The target is a DUF5376 family protein from Moraxella, and the sequence used here may represent one domain of it.

Target sequence: MNINFFYKESETFKDGVFRPIAVCDGINKNYEIFCEYISELDIEFTKNIICNINESNFSFNISSESWGCEIDGDFIKIYFLYDEENPDYTSFISLNDFKFIINAWMDFLVKEDRNGVRLSLNSP

Starting minibinder, 83 residues: GPVRVSYKIERIRIKGKIVVFELDIEADRELDREDLKDVAAAIMAALGYEAKVAPISEETEEGVVYVVEAFVKMSEEELRRLQ

Folding the sequences together gives this model.
Amino acid sequence: MNINFFYKESETFKDGVFRPIAVCDGINKNYEIFCEYISELDIEFTKNIICNINESNFSFNISSESWGCEIDGDFIKIYFLYDEENPDYTSFISLNDFKFIINAWMDFLVKEDRNGVRLSLNSP
Amino acid sequence: GPVRVSYKIERIRIKGKIVVFELDIEADRELDREDLKDVAAAIMAALGYEAKVAPISEETEEGVVYVVEAFVKMSEEELRRLQ
């Protein structure tokens, strides 16, 4: 299974502005939702997530605009803030995968790599 | 050029202070999920609402017709005006 980071211009607005997005290319709900969450993270917020996790500080708020995000033992729970009890909009990602992918997202944002990034993941 | 769309509000559901607009959207070309979310948000903004769009869960096999749910948090006054 792969996660792709790339820059995309909105077909809706056609404003010439390319924005970074994360997209999962498999049929894995957990990573599809995770990619929705990642795509809402700018460079400053991503940096804060990484710094707090490296310091083992799990009390800080890591929820994005649309997605609640909570550490639950060795897993990260991601849920839709506008329908929080709907299991169709809930994802569980291992803390190890979360760390790996978030660091890769930070690196992608810092480099502004217009060629894109492809991450290969082993499905649990 | 910018995508051209027509839309219809198929259903409105109220869950406490969250109002869910089910939008049927027909586009003039194929849209991916990110573009569909932009379209739905623009439609809701034109209706006067700041909405959050759920992950796209429905597809059509015969063209560029999409079903999208847009979620709006409303005040008590806004809820009264809707009803």

The site on the target includes a loop running from Ser10 to Lys14, the aromatic residues Trp67, Phe80, Tyr82 and Tyr89, and charged side chains such as Lys8, Glu36, Glu65 and Asp83. All structures and effects on binding described here are computed, not measured. Each round mutates the parent sequence, meaning the best binder so far. Residues belong to the binder unless identified as the target's.

Round 1 is Pro2→Arg + Asp32→Ser + Pro55→Arg. Pro2 grazes the target loop, Asp32 forms a salt bridge with target Lys8, and Pro55 rests against target Trp67 and Tyr89. Once these mutations are introduced, the predicted interaction weakens. The salt bridge disappears and Arg55 finds no stable partner; either loss could contribute.

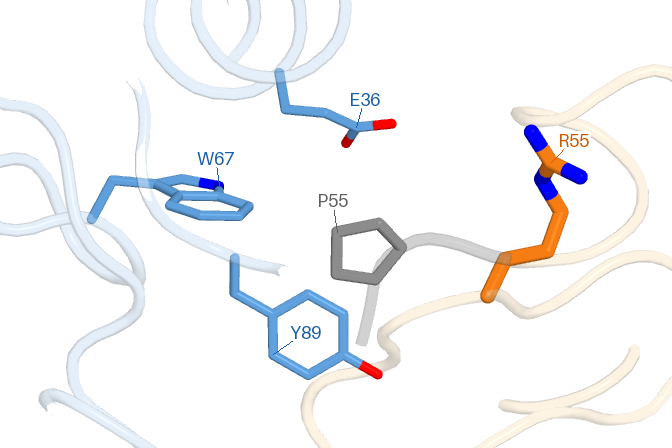
Pro55→Arg near target Glu36, Trp67 and Tyr89, with the old side chain gray, the new one orange and target residues blue. Throughout, dashed lines are the polar contacts of just the one model drawn; the text counts only contacts that most of the models share.

Round 2 is Asp32→Glu + Phe71→Leu + Lys73→Glu. Asp32 pairs with target Lys8, while on strand 4 Phe71 lies against target Phe80, Tyr82 and Asp83, and Lys73 against target Tyr82. This form is predicted to grip the target less tightly. Leu71 keeps the aromatic contacts but misses target Asp83, and both glutamates largely disengage, so the cost may be shared.

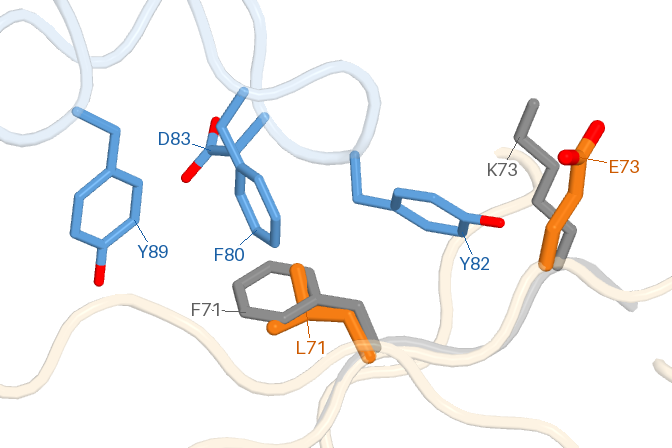
Phe71→Leu + Lys73→Glu with target Phe80, Tyr82 and Asp83.

Round 3, Val39→Ala, shortens a side chain in helix 1 that presses on target Thr12. The computed effect is favorable, and the variant becomes the parent sequence. Ala39 only brushes that threonine, while Lys52 gains contact with target Phe80. A smaller residue may let the binder settle more comfortably against the loop.

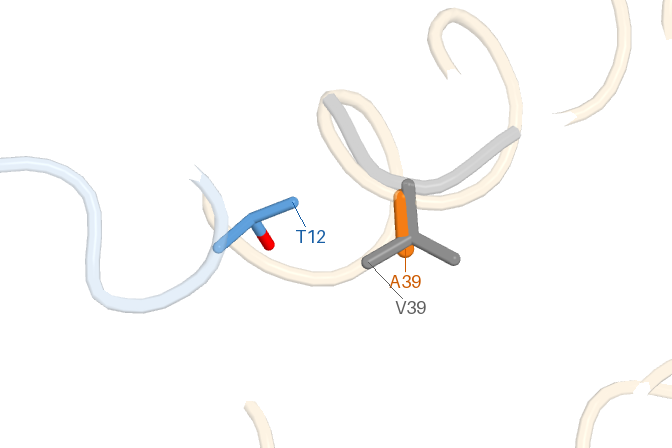
Val39→Ala beside target Thr12.

Round 4 is Arg29→Lys + Arg33→Met + Ala54→Val. The arginines pair with target Glu11 and Glu32, respectively, and Ala54 touches target Tyr89. The combination seems to hurt predicted binding. Lys29 preserves its salt bridge, which uncharged Met33 cannot do. Val54 reaches target Phe80, but neighboring Pro55 loses its aromatic contacts, perhaps a poor exchange.

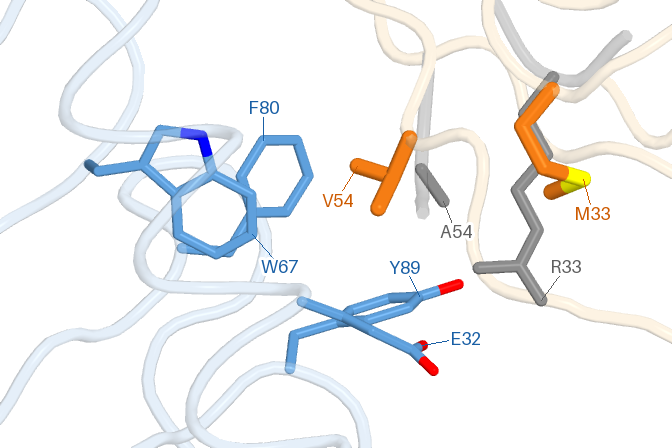
Arg33→Met + Ala54→Val with target Glu32, Phe80 and Tyr89.

Round 5 is Ala39→Ser + Ala42→Glu + Phe71→Gln. The alanines lightly touch target Thr12 and Phe13, and Phe71 spans target Phe80, Tyr82 and Asp83. Set against the parent sequence, the modelled affinity comes out behind. Ser39 gains hydrogen bonds to target Thr12, but Glu42 makes little contact, Gln71 misses target Asp83, and Glu69 loses its hydrogen bond to target Tyr89. The new polar groups may not repay the cost of shedding water.

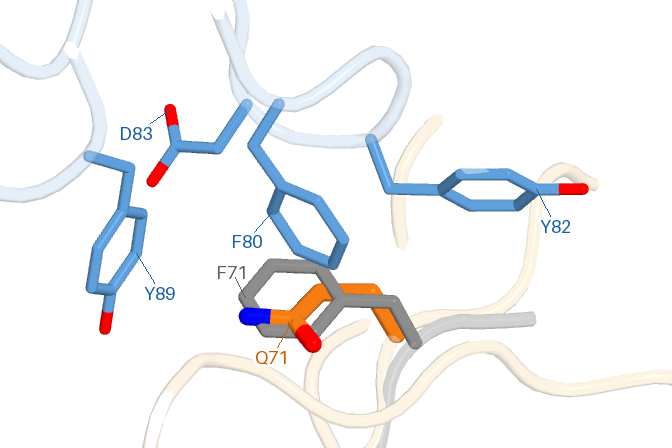
Phe71→Gln with target Phe80, Tyr82, Asp83 and Tyr89.

Round 6 is Ile18→Tyr + Asp35→Gly + Val53→Ser. Ile18 contacts target Tyr82, Val53 grazes target Phe80, and Asp35 in helix 1 both pairs with target Lys8 and hydrogen-bonds to the backbone of target Glu11. Introducing these mutations is expected to lower binding sharply. Positions 18 and 53 keep their contacts, but Gly35 retains only a backbone bond to target Thr12, and Val3 and Arg29 release target Glu11. Loss of the aspartate is the likeliest cause, although it is not tested alone.

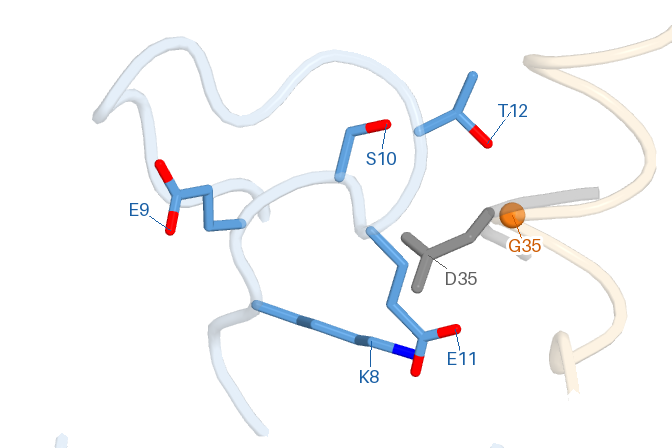
Asp35→Gly beside target Lys8 through Thr12.

Round 7, Lys37→Asp, reverses a charge in helix 1 that pairs with target Glu36. With this mutation, the predicted interaction weakens greatly. Two carboxylates now face each other, and their repulsion apparently outweighs a new salt bridge from Arg33 to the same glutamate.

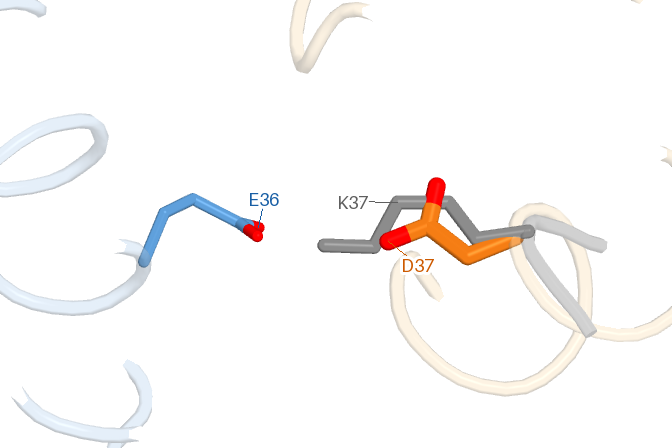
Lys37→Asp beside target Glu36.

Round 8 applies Pro55→Arg alone, replacing the strand 3 ring that lies on target Trp67 and Tyr89. The arginine form is predicted to hold the target less tightly. It keeps target Tyr89 and forms a salt bridge with target Asp88, but leaves the tryptophan. A compact nonpolar ring probably suits this aromatic surface better than a flexible charged chain.

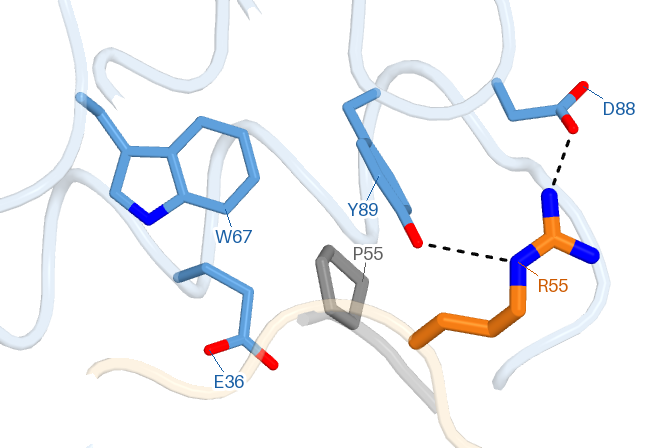
Pro55→Arg with target Trp67, Asp88 and Tyr89.

Round 9, Lys52→Glu, alters a strand 3 residue that pairs with target Glu65 and lies along target Phe80 and Tyr82. The computed effect is strongly unfavorable. The binder shifts, losing contacts with the target loop, and Glu52 hydrogen-bonds to target Ser66 close to the like charge of target Glu40. Lysine likely fits because it offers both a hydrocarbon stem for the rings and a positive tip for the acid.

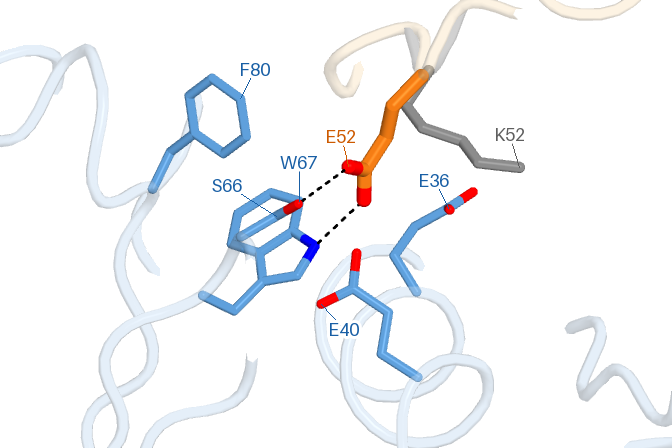
Lys52→Glu near target Glu40, Ser66 and Phe80, with the old binder laid onto the new pose.

Round 10 isolates Ala54→Val on strand 3, where alanine touches target Tyr89. The mutation appears to hurt modelled binding. Valine again gains target Phe80 while Pro55 loses target Trp67 and Tyr89, suggesting that branching so near the backbone fits awkwardly here.

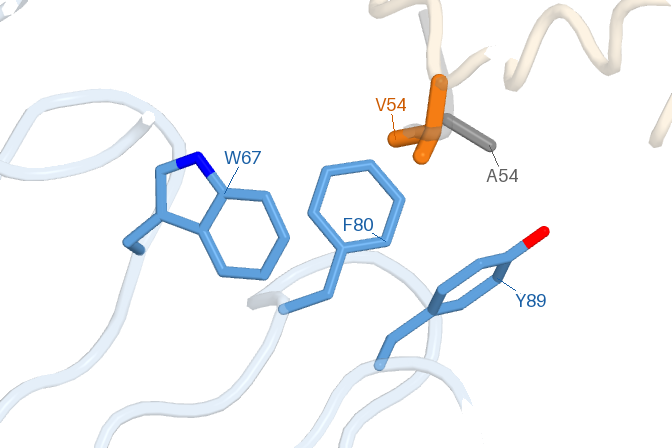
Ala54→Val with target Trp67, Phe80 and Tyr89.

Round 11 is Asp32→Tyr + Asp38→Phe + Val53→Tyr. Asp32 pairs with target Lys8, Val53 skims target Phe80, and Asp38 hydrogen-bonds to target Ser10 while touching target Thr12 and Phe13. The predicted affinity falls behind that of the parent sequence. The rings keep the same neighbors but lose the salt bridge and hydrogen bond, and Phe71 leaves target Asp83. Added bulk apparently fails to compensate.

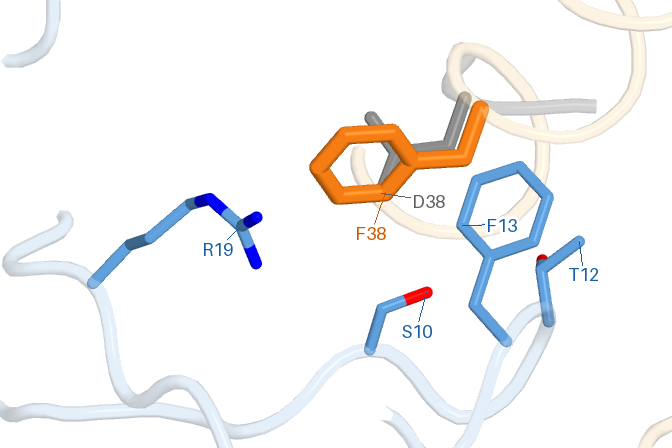
Asp38→Phe with target Ser10, Thr12 and Phe13.

Round 12, Glu78→Gln, changes a helix 2 residue with no lasting target contact. Introducing it is expected to leave binding about the same, and it is not kept. The glutamine likewise stays clear of the target.

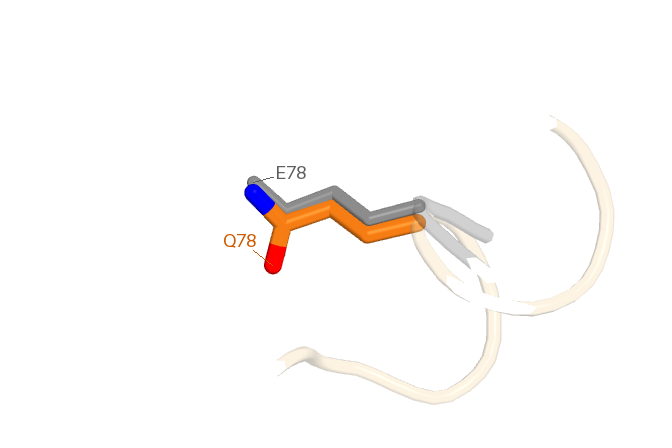
Glu78→Gln, with no target residue near enough to draw.

Round 13, Phe71→Arg, replaces the ring resting on target Phe80, Tyr82 and Asp83. The predicted interaction persists essentially unaltered, so phenylalanine stays. Arg71 pairs with target Asp83 and hydrogen-bonds to the backbone of target Tyr82, but gives up target Phe80. Polar gains seem to balance lost packing.

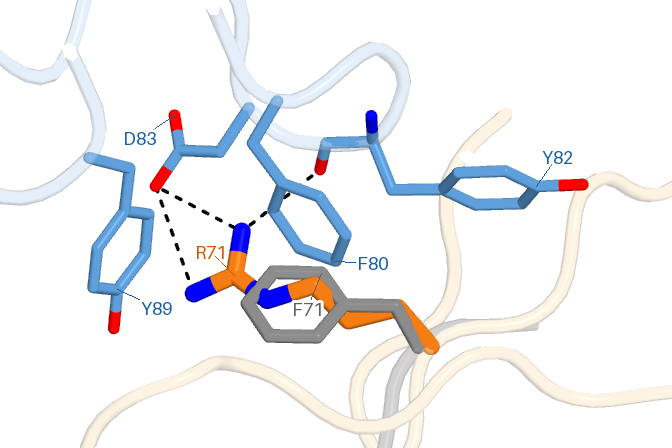
Phe71→Arg with target Phe80, Tyr82 and Asp83.

Round 14, Asp32→Phe, changes the loop residue paired with target Lys8. This form is predicted to grip about as tightly and is not adopted. The ring lies against target Phe6, Lys8, Ile21 and Val23, so hydrophobic contact can apparently substitute for this salt bridge.

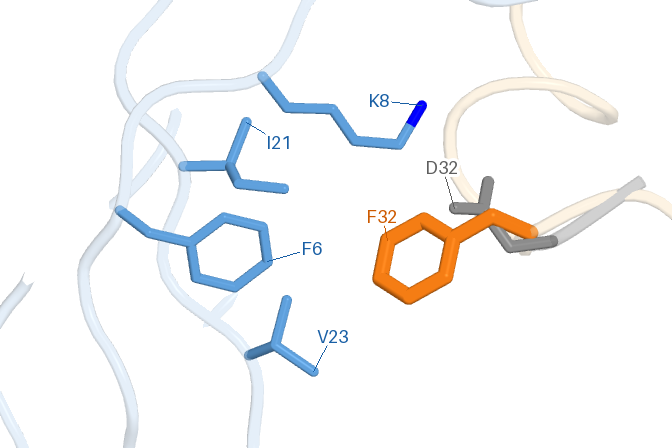
Asp32→Phe with target Phe6, Lys8, Ile21 and Val23.

Round 15, Phe71→Tyr, adds a hydroxyl to the ring contacting target Phe80, Tyr82 and Asp83. The computed effect is favorable, and the mutation joins the parent sequence. Tyr71 preserves that packing and hydrogen-bonds to target Asp83. Its likely advantage over arginine is that it engages the acid without surrendering an aromatic neighbor.

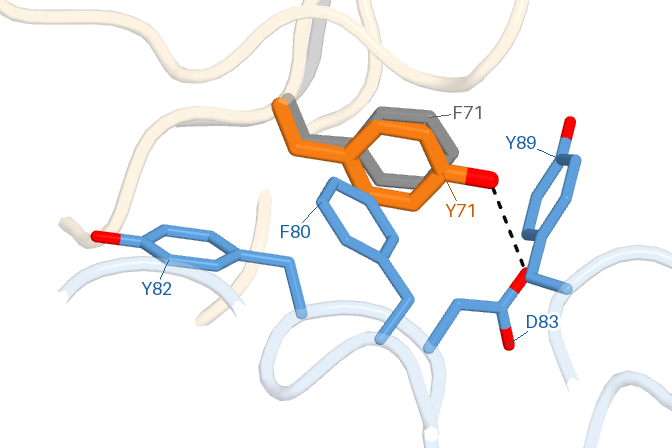
Phe71→Tyr with target Phe80, Tyr82 and Asp83.

Round 16 is Asp38→His + Lys52→Asn + Tyr71→Leu. Besides their packing, the old residues bond to target Ser10, Glu65 and Asp83, respectively. The combination seems to hurt predicted binding severely. His38 keeps the aspartate's contacts, but Asn52 loses target Glu65 and Phe80, and Leu71 loses target Asp83. These losses point to positions 52 and 71 without separating their contributions.

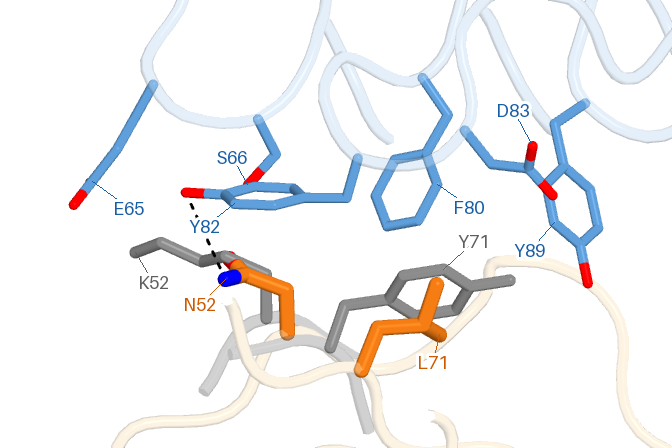
Lys52→Asn + Tyr71→Leu with target Glu65, Phe80, Tyr82 and Asp83.

Round 17 is Arg11→Ser + Ala54→Gln + Ile56→Lys. Of these, only Ala54 makes steady contact, with target Phe80 and Tyr89. The modelled affinity comes out ahead, and all three mutations are carried forward. Gln54 keeps both rings, Lys56 grazes target Tyr89, and Ser11 stays out of contact. Elsewhere, Arg33 switches from target Glu32 to target Glu36, Glu34 meets target Ile21, and Pro55 leaves target Glu36 and Trp67. These mixed changes do not clearly explain the gain.

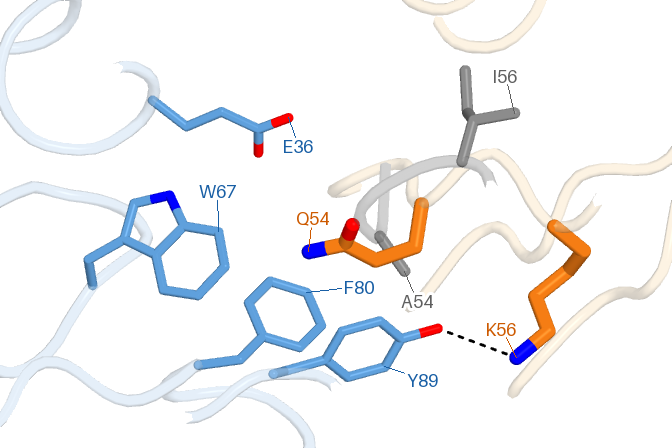
Ala54→Gln + Ile56→Lys with target Trp67, Phe80 and Tyr89.

Round 18 is Val3→Ala + Arg33→Lys + Val68→Thr. Val3 makes backbone hydrogen bonds with target Glu11 and Thr12 and leans on the latter, Arg33 pairs with target Glu36, and Val68 has no stable partner. Introducing these mutations is expected to leave binding intact, and the parent sequence stands. Some packing is lost, but the backbone bonds and salt bridge survive, which probably explains the tolerance.

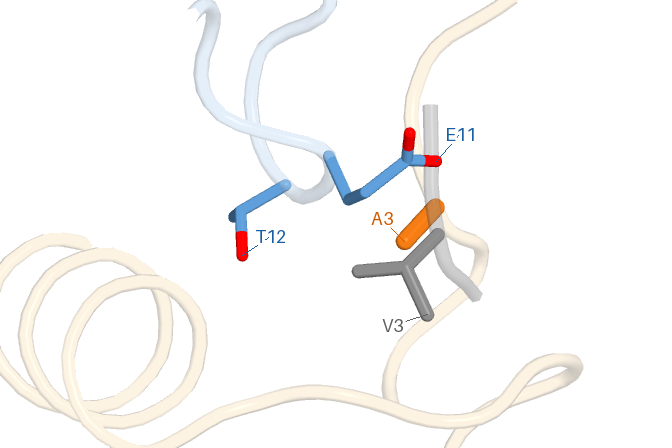
Val3→Ala beside target Glu11 and Thr12.

Round 19, Arg4→Glu, reverses the charge of a loop residue lacking steady target contact. Once it is introduced, the predicted interaction is much as before, and the mutation is not retained. Glu4 has no partner either, so its charge probably matters little.

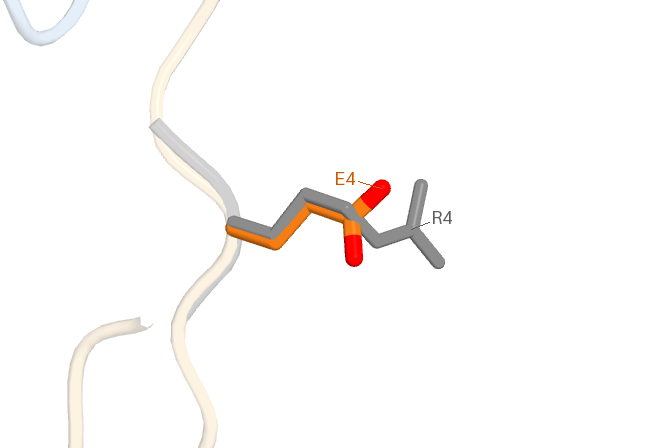
Arg4→Glu, with no target residue near enough to draw.

The best design carries Arg11→Ser + Val39→Ala + Ala54→Gln + Ile56→Lys + Phe71→Tyr. It is predicted to bind far better than the starting sequence, and its interface is modelled with confidence.

Final sequence: GPVRVSYKIESIRIKGKIVVFELDIEADRELDREDLKDAAAAIMAALGYEAKVQPKSEETEEGVVYVVEAYVKMSEEELRRLQ

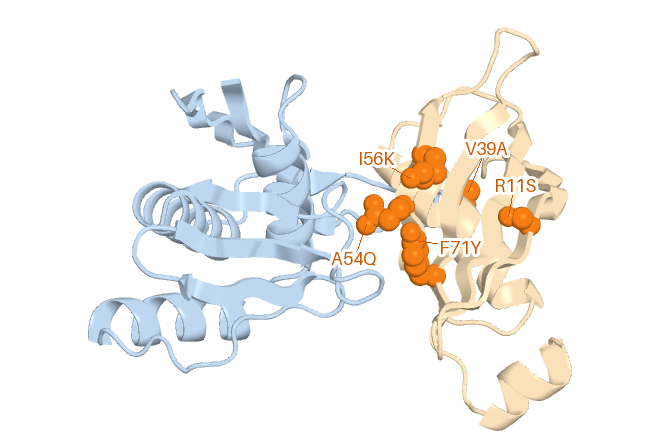
The final complex, with the target pale blue, the binder pale orange and side chains that differ from the start as orange spheres.

The predictions favor a binder that meets the target's acids with positive charge, above all Lys37 opposite target Glu36 and Lys52 between target Glu65 and the aromatic rings. Along the target loop, they favor keeping the polar contacts of Asp35 and Asp38, though these are tested only in combinations, together with backbone pairing at position 3 and a small alanine at 39. Tyrosine does best at 71, covering target Phe80, Tyr82 and Asp83, although its hydrogen bond does not persist in the final model. Position 32 accepts aspartate or phenylalanine, and position 54 accommodates alanine or, with its accompanying mutations, glutamine. The predictions argue against valine at 54, arginine at 55 and, most strongly, acidic residues at 37 or 52.